Substitutions in a minibinder against a cupin protein

The target is a Cupin 2 conserved barrel domain-containing protein.

Target sequence: MSPRPTTSRAQDEKTVRDWGFSHVFTWTDGPNAHYPPHAHSGLTTHLIRRGSMTITYPKDPNPTKETFGVGARIDVPAGKVHEVWMGDEGEFHINTGLQNTCHHLSN

Starting binder sequence: EFLKNIKEFLKLLAKEGGEELDLFDGFSKDDEIKIEVEKNGNASVEISVDGNRLYMRYDKEKKKFDKEFELKSGMTEEEAEERLEKAFKMFMV

Predicted structure:
């Protein structure tokens, strides 16, 4: 059974906001969730509250997988293709920070 | 439960309002997510995956949600929600 977070959801969300992210959301994933290669239009961050996240950058010349545990901060630059696996534990809680980027509709 | 997470996300975006936001991610030919925060602070999300579509908009002033949900023929609502949830999580990850 996965350990419970030691910091509150509100504390973790504040941490991510203090890093400079304007849109912060906490959510839960299932065991062994897999996210195929994809990219986002803006910088994203993840603070691992419970469990682990494994990430790789398949477009890098010599891609490697790296696994991050509770308390880790994982930033993915805008446009960078990445692939993610969640650990084999039960629930995960991930704080995702969205950074406000250039508006496509402005001017 | 799935819709609850989307509603909380939209309320958060609307609460942070004052800045426009227009994010779009395409996962494959037919799978996409679009997130908007309008100048007036209203927030919306539209998710399309495997022939299923969810649109939800939060009206900040009225504090009400508008929802459109289109289910792929032959798929149960539970199956469709699972795939829409996965698409939403793909955007967040």
């Amino acid at each position: 059974m996965s350990p419970r977070p030691t910091t509150s959801r509100a504390q973790d969300e504040k941490t991510v906001r203090d890093w400079g992210f304007s849109h912060v959301f906490t959510w839960t994933d299932g065991p062994n969730a897999h996210y195929p290669p994809h990219a986002h239009s803006g910088l994203t961050t993840h603070l691992i509250r419970r469990g682990s996240m494994t990430i790789t950058y398949p477009k890098d010349p010599n891609p490697t997988k790296e696994t991050f545990g509770v308390g880790a901060r994982i930033d993915v630059p805008a446009g960078k293709v990445h692939e993610v696996w969640m650990g084999d534990e039960g629930e995960f809680h991930i704080n995702t920070g969205l950074q406000n980027t250039c508006h496509h509709l402005s001017n | 439960e799935f819709l609850k997470n989307i509603k909380e996300f939209l309320k958060l975006l609307a609460k942070e309002g004052g800045e426009e936001l227009d994010l779009f991610d395409g996962f494959s030919k037919d799978d996409e997510i679009k997130i908007e925060v309008e100048k007036n602070g209203n927030a919306s999300v539209e998710i399309s995956v495997d022939g299923n579509r969810l649109y939800m908009r939060y009206d900040k002033e009225k504090k009400k949600f508008d929802k459109e949900f289109e289910l792929k023929s032959g798929m149960t609502e539970e199956e469709a929600e699972e795939r829409l949830e996965k698409a939403f999580k793909m955007f967040m990850v």

Every structure here, and every verdict on whether a change helps, harms or preserves binding, is computed rather than measured.

What happens if the binder's first helix takes L to I at position 12? Predicted affinity is essentially unchanged, and the starting design remains the current lead. Both isomers rest against the target's F25, which suggests that either hydrophobic shape suits this ring. Elsewhere, the binder gains contact with target L98 and trades a backbone hydrogen bond to target H40 for one to S41.

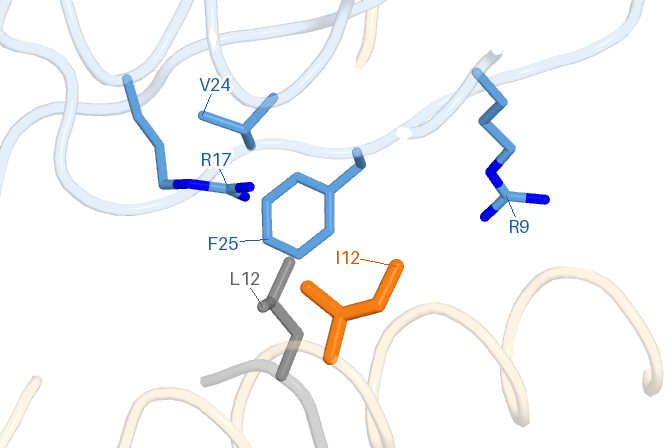
L to I at position 12 near target V24 and F25, with the old side chain gray, the new one orange and target residues blue. In every panel, a dashed line is a polar contact in that particular model; only those that persist from model to model count as bonds in the text.

What about E to Q at positions 16 and 19, with E to Y at position 36? Predicted binding holds level, so the current lead stays. Binder residue 16 exchanges a salt bridge with target R17 for contact with H23, loop residue 19 loses its hydrogen bond to target N100, and the tyrosine finds no lasting partner. Those polar links appear dispensable, at least in this combination.

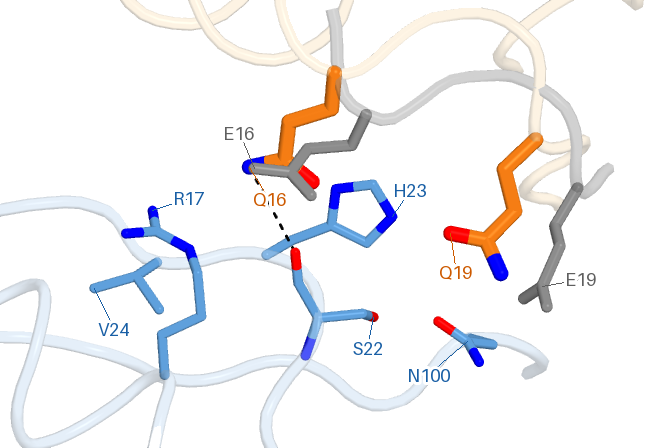
E to Q at positions 16 and 19, with target R17, H23 and N100.

How does the second helix respond to M to Y at position 90? The substitution is predicted to weaken binding and is dropped. The methionine lies against target Y35, P36 and H38, with its backbone hydrogen-bonded to H38. Tyrosine keeps Y35 and P36 but loses H38, and binder K86 also lets go of target H34 and Y35. A rigid ring may fit poorly where a flexible chain can settle.

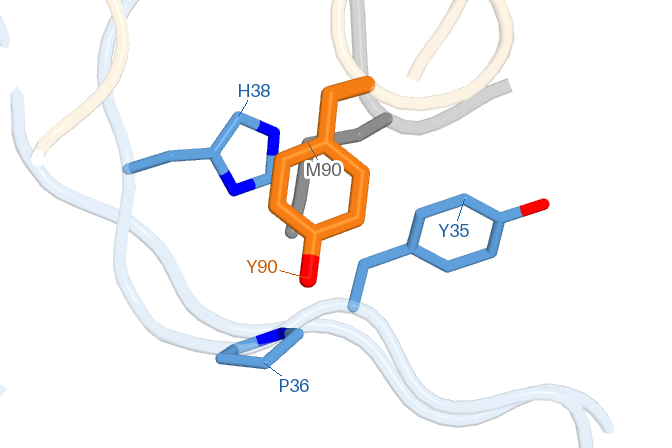
M to Y at position 90, with target Y35, P36 and H38.

What would you expect from N to L at position 5? Predicted affinity increases, and this design becomes the current lead. The asparagine, in the first helix, only grazes target F25, whereas leucine sits against it. Since nothing else is substituted, the likely explanation is that a nonpolar side chain covers the aromatic ring better than a polar amide does.

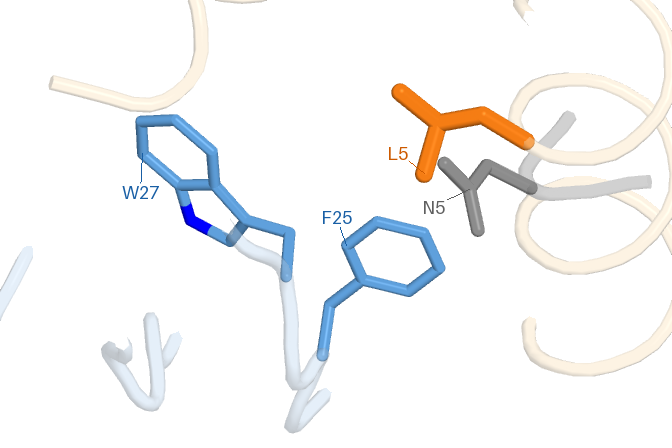
N to L at position 5, beside target F25 and W27.

Does K to H at position 86 make a difference? Predicted binding is about the same, and the lysine stays. From the second helix, either residue hydrogen-bonds to the backbone of target H34 and leans on Y35. Each offers a hydrogen-bond donor and some surface to lay against a ring, which may make them interchangeable here.

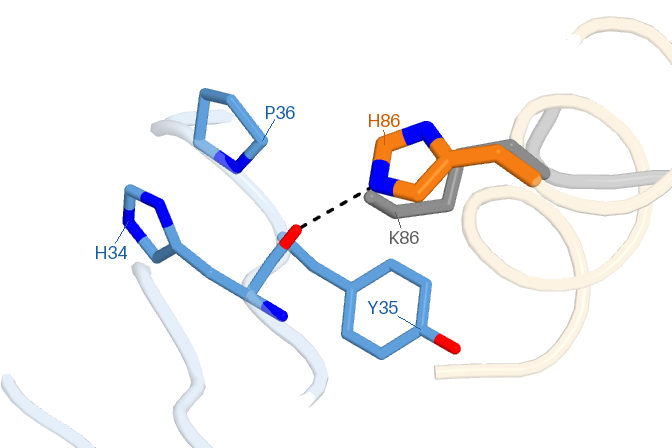
K to H at position 86, with target H34, Y35 and P36.

And K to L at position 11, in the first helix? There is no clear predicted gain or loss, so the current lead stands. Neither side chain makes lasting contact with the target. Extra hydrophobic surface presumably offers little when it has nothing to meet.

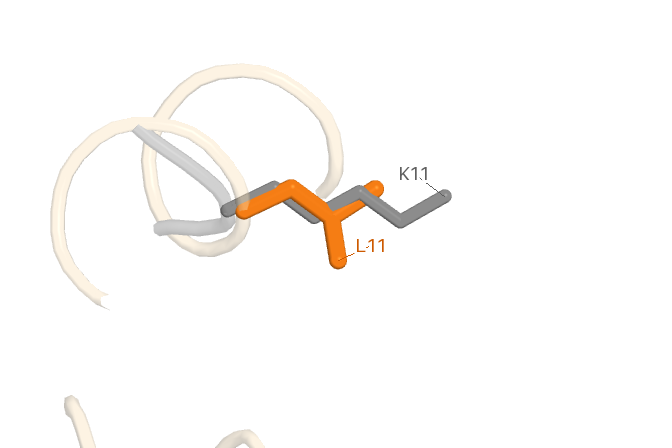
K to L at position 11, with no target residue near enough to draw.

Suppose we combine L to E at position 12, E to G at position 16, D to N at position 22 and K to E at position 86: what follows? The result is a predicted loss, and the design is set aside. Binder E12 puts a charge against target F25, G16 gives up the current lead's contact with target H23, and N22 loses a faint touch on target H104. Binder E86, whose carboxylate cannot donate a hydrogen bond, leaves target H34 and Y35. The binder also shifts, moving its L5 from target F25 to W27. Any of these substitutions could contribute.

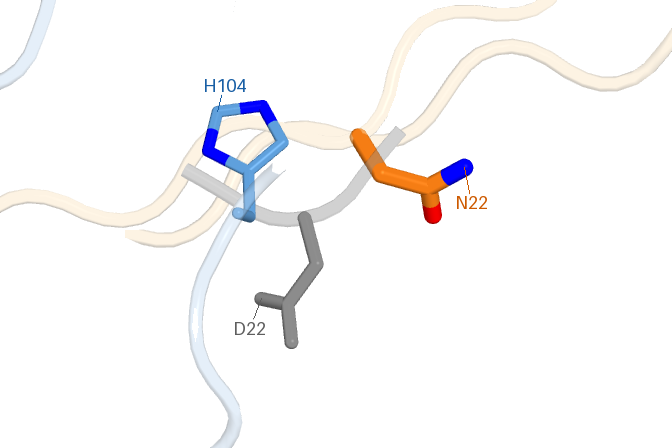
D to N at position 22, with target H104.

Where do E to K at position 8, L to A at position 21 and K to Q at position 89 take us? Predicted affinity decreases sharply, and none is kept. Binder K8 has no steady partner, and the small A21 no longer reaches target H23. Binder K89 had lain along target W27 and Y35 while forming a salt bridge with D29; neutral glutamine keeps only W27. The binder shifts as well. Lost bulk and lost charge pairing are both plausible causes, which this design cannot separate.

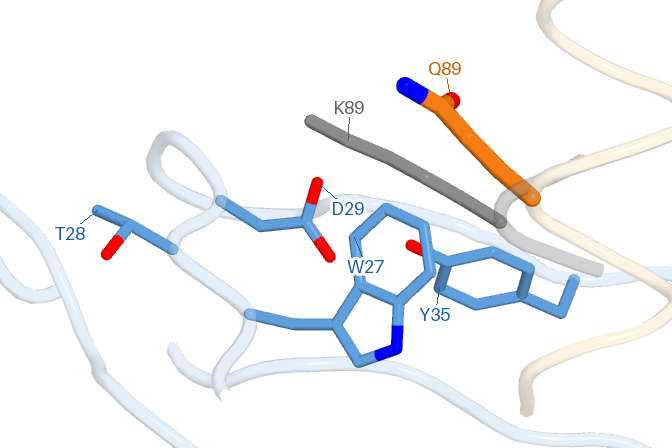
K to Q at position 89, with target W27, T28, D29 and Y35.

What of E to R at position 8, L to F at position 21 and K to H at position 86? Together they are predicted to strengthen binding, and all three enter the current lead. Where glutamate merely brushed target F25, arginine lies against it and hydrogen-bonds to the backbone of T26, despite the like charge of target R9 nearby. Binder F21 keeps the contact with target H23, now ring against ring, and H86 preserves the lysine's contacts. Because H86 alone changed little, the gain probably comes from position 8, position 21 or both.

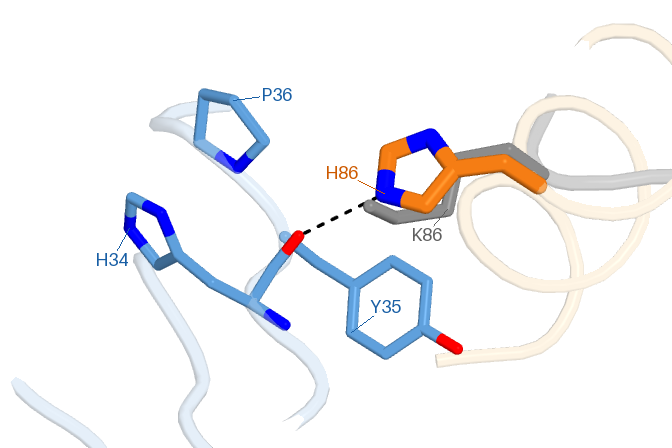
K to H at position 86, beside target H34, Y35 and P36.

How does a design with E to T at position 19, H to K at position 86 and K to V at position 89 fare? It shows a large predicted loss and is discarded. The binder cannot be placed reliably, so its new contacts are unknown. In the current lead, E19 has no steady partner, and lysine has already served at position 86. Suspicion therefore falls on position 89, where a short, uncharged valine could not keep the salt bridge to target D29 and might not span W27 and Y35.

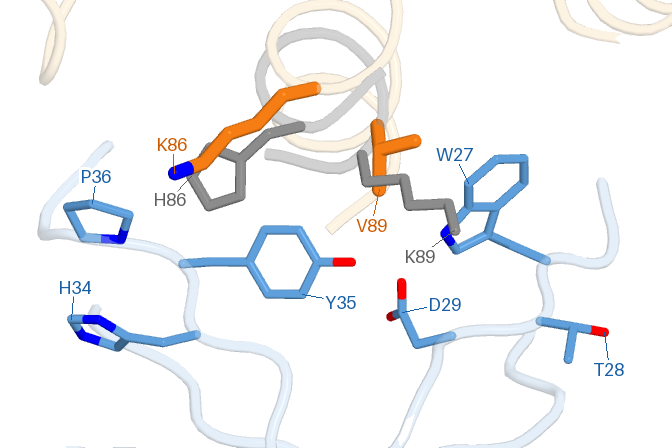
K to V at position 89 and H to K at position 86, with target W27, D29, H34 and Y35.

Does L to M at position 12 change anything? Predicted affinity stays about level, and leucine remains for now. The longer methionine reaches target H23 and V24 as well as F25, while binder V93 loses its packing against target H46. Touching more residues need not bring a predicted gain.

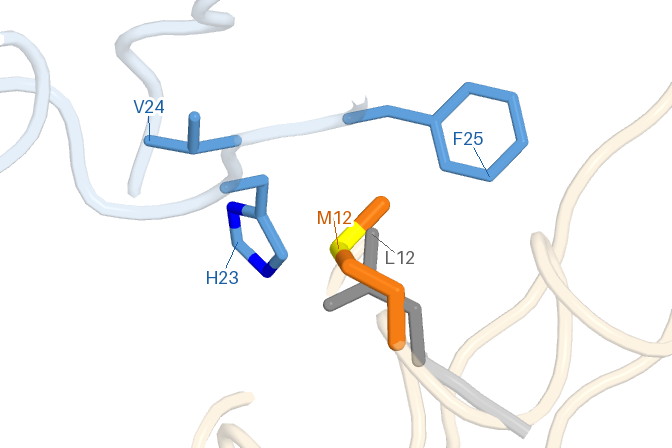
L to M at position 12, with target H23, V24 and F25.

What comes of D to S at position 22, F to E at position 24 and H to L at position 86? They are predicted to weaken binding greatly, so the current lead stays. Positions 22 and 24, in the binder's first strand, only skim the target before and after. Leucine at 86 keeps target Y35 but cannot hydrogen-bond to the backbone of H34. Binder F88 also leaves target F25, and binder K89 loses its bond to the backbone of target T28. These losses may matter, and replacing an aromatic residue with a charged one might also unsettle the binder's fold.

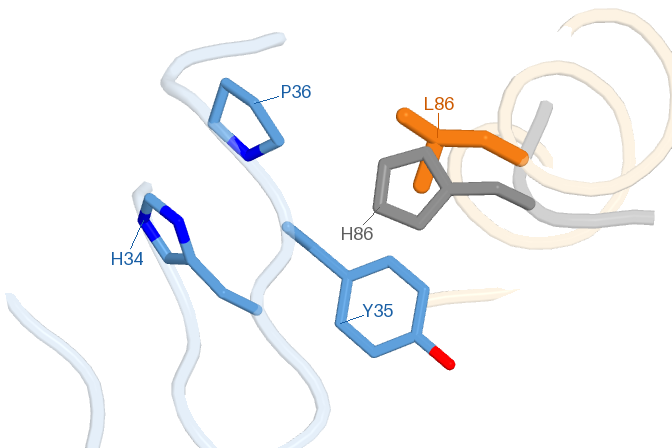
H to L at position 86, with target H34, Y35 and P36.

What if the binder's terminal residue changes, V to N at position 93? Predicted affinity decreases steeply, and valine is retained. It nestles among target W27, Y35, H46, M53 and V84, with backbone hydrogen bonds to H46 and H82. Asparagine keeps those bonds and adds one from its backbone to target H40, but no longer packs against H46, M53 or V84. This largely hydrophobic pocket appears to need a nonpolar occupant, and new contacts along the binder's first strand do not compensate.

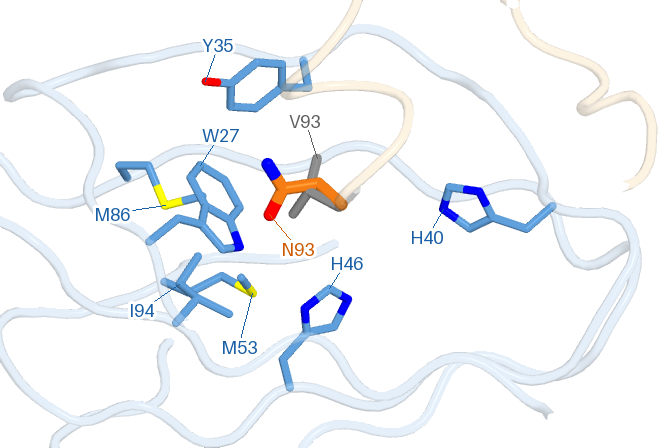
V to N at position 93, with target W27, Y35, H40, H46 and M53.

Now take L to M at position 12, D to R at position 22, K to T at position 62 and E to I at position 70: which way does it go? This is a predicted gain, and all four pass into the current lead. Binder M12 meets target H23 as well as F25, and residue 22 goes from grazing target T101 to grazing N100 and C102. Positions 62 and 70 have no steady target contact in either form. Since M12 alone made little difference, the contacts do not explain the gain.

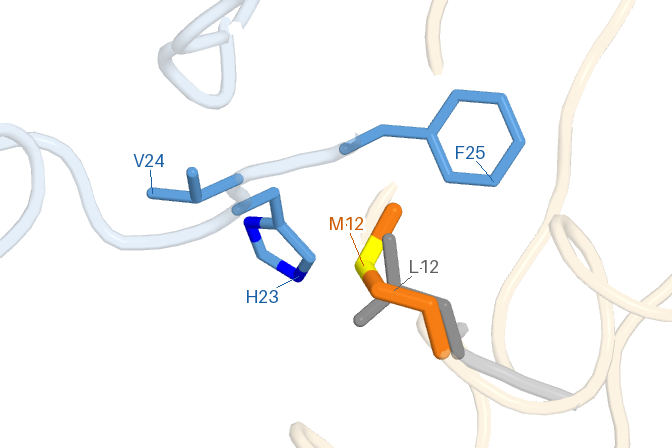
L to M at position 12, beside target H23, V24 and F25.

What is the effect of L to T at position 23, D to L at position 25, K to Y at position 89 and M to V at position 92? The predicted loss is large, and none is adopted. No dependable placement emerges, so we can reason only from the old contacts. Binder L23 only brushes the target, but D25 hydrogen-bonds to target H40, K89 pairs with target D29, and M92 lies against target F25, W27 and T96. Removing those polar groups while shortening the methionine probably strips away several supports at once.

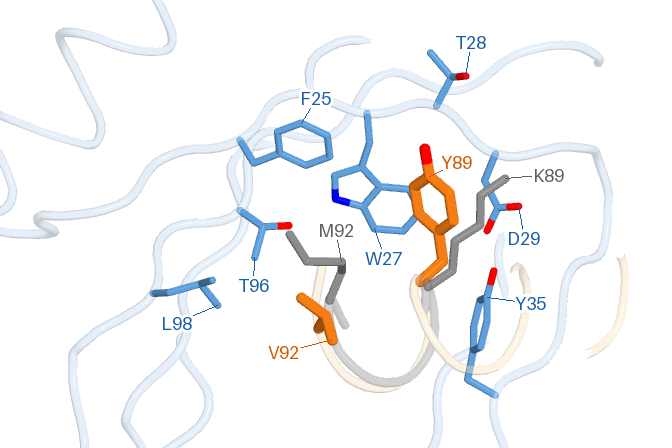
K to Y at position 89 and M to V at position 92, laid onto the earlier design's pose, with target F25, W27, D29, Y35 and T96.

And what does F to L at position 27, in the binder's first strand, do? It is predicted to weaken binding, so phenylalanine stays. Neither residue has lasting contact with the target, and the interface offers no explanation. The larger ring may help support the binder's own structure.

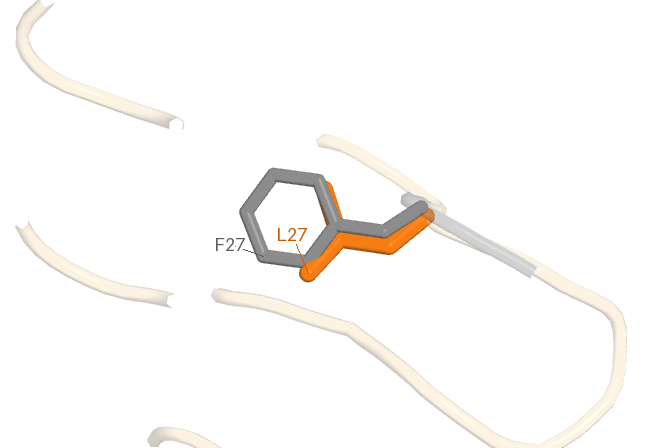
F to L at position 27, with no target residue close enough to show.

The best design overall carries N to L at position 5, E to R at 8, L to M at 12, L to F at 21, D to R at 22, K to T at 62, E to I at 70 and K to H at 86. It shows a large predicted gain over the start, and its interface is modelled with confidence.

Final binder sequence: EFLKLIKRFLKMLAKEGGEEFRLFDGFSKDDEIKIEVEKNGNASVEISVDGNRLYMRYDKETKKFDKEFILKSGMTEEEAEERLEHAFKMFMV

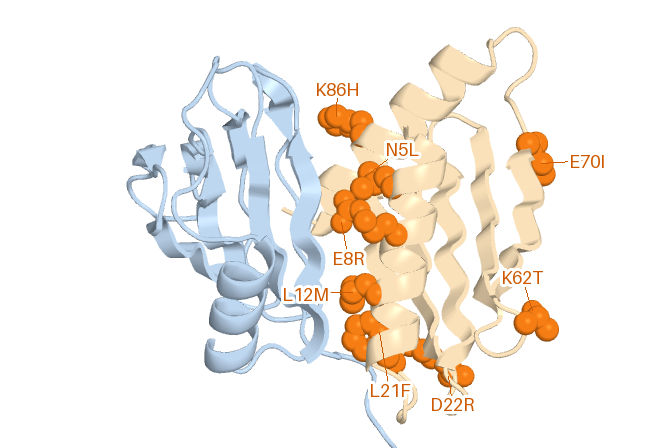
The final complex, with the target pale blue, the binder pale orange and side chains that differ from the start as orange spheres.

So what does this target want from a binder? Around target F25 and H23, the predictions favor nonpolar cover: leucine at binder position 5, leucine, isoleucine or methionine at 12, and a bulky residue at 21. Arginine at 8, which reaches the backbone of target T26, is favored in combination with phenylalanine at 21.

At the binder's other end, they favor a hydrogen-bond donor such as histidine or lysine at 86, lysine at 89 to pair with target D29, methionines at 90 and 92, and valine in the pocket at 93. Single substitutions support the choices at 90 and 93, while the case for K89, M92 and the bond from binder D25 to target H40 rests on combined changes. The predictions argue against tyrosine at 90, a polar residue such as asparagine at 93, and trimming binder F27, even though it makes no steady contact with the target.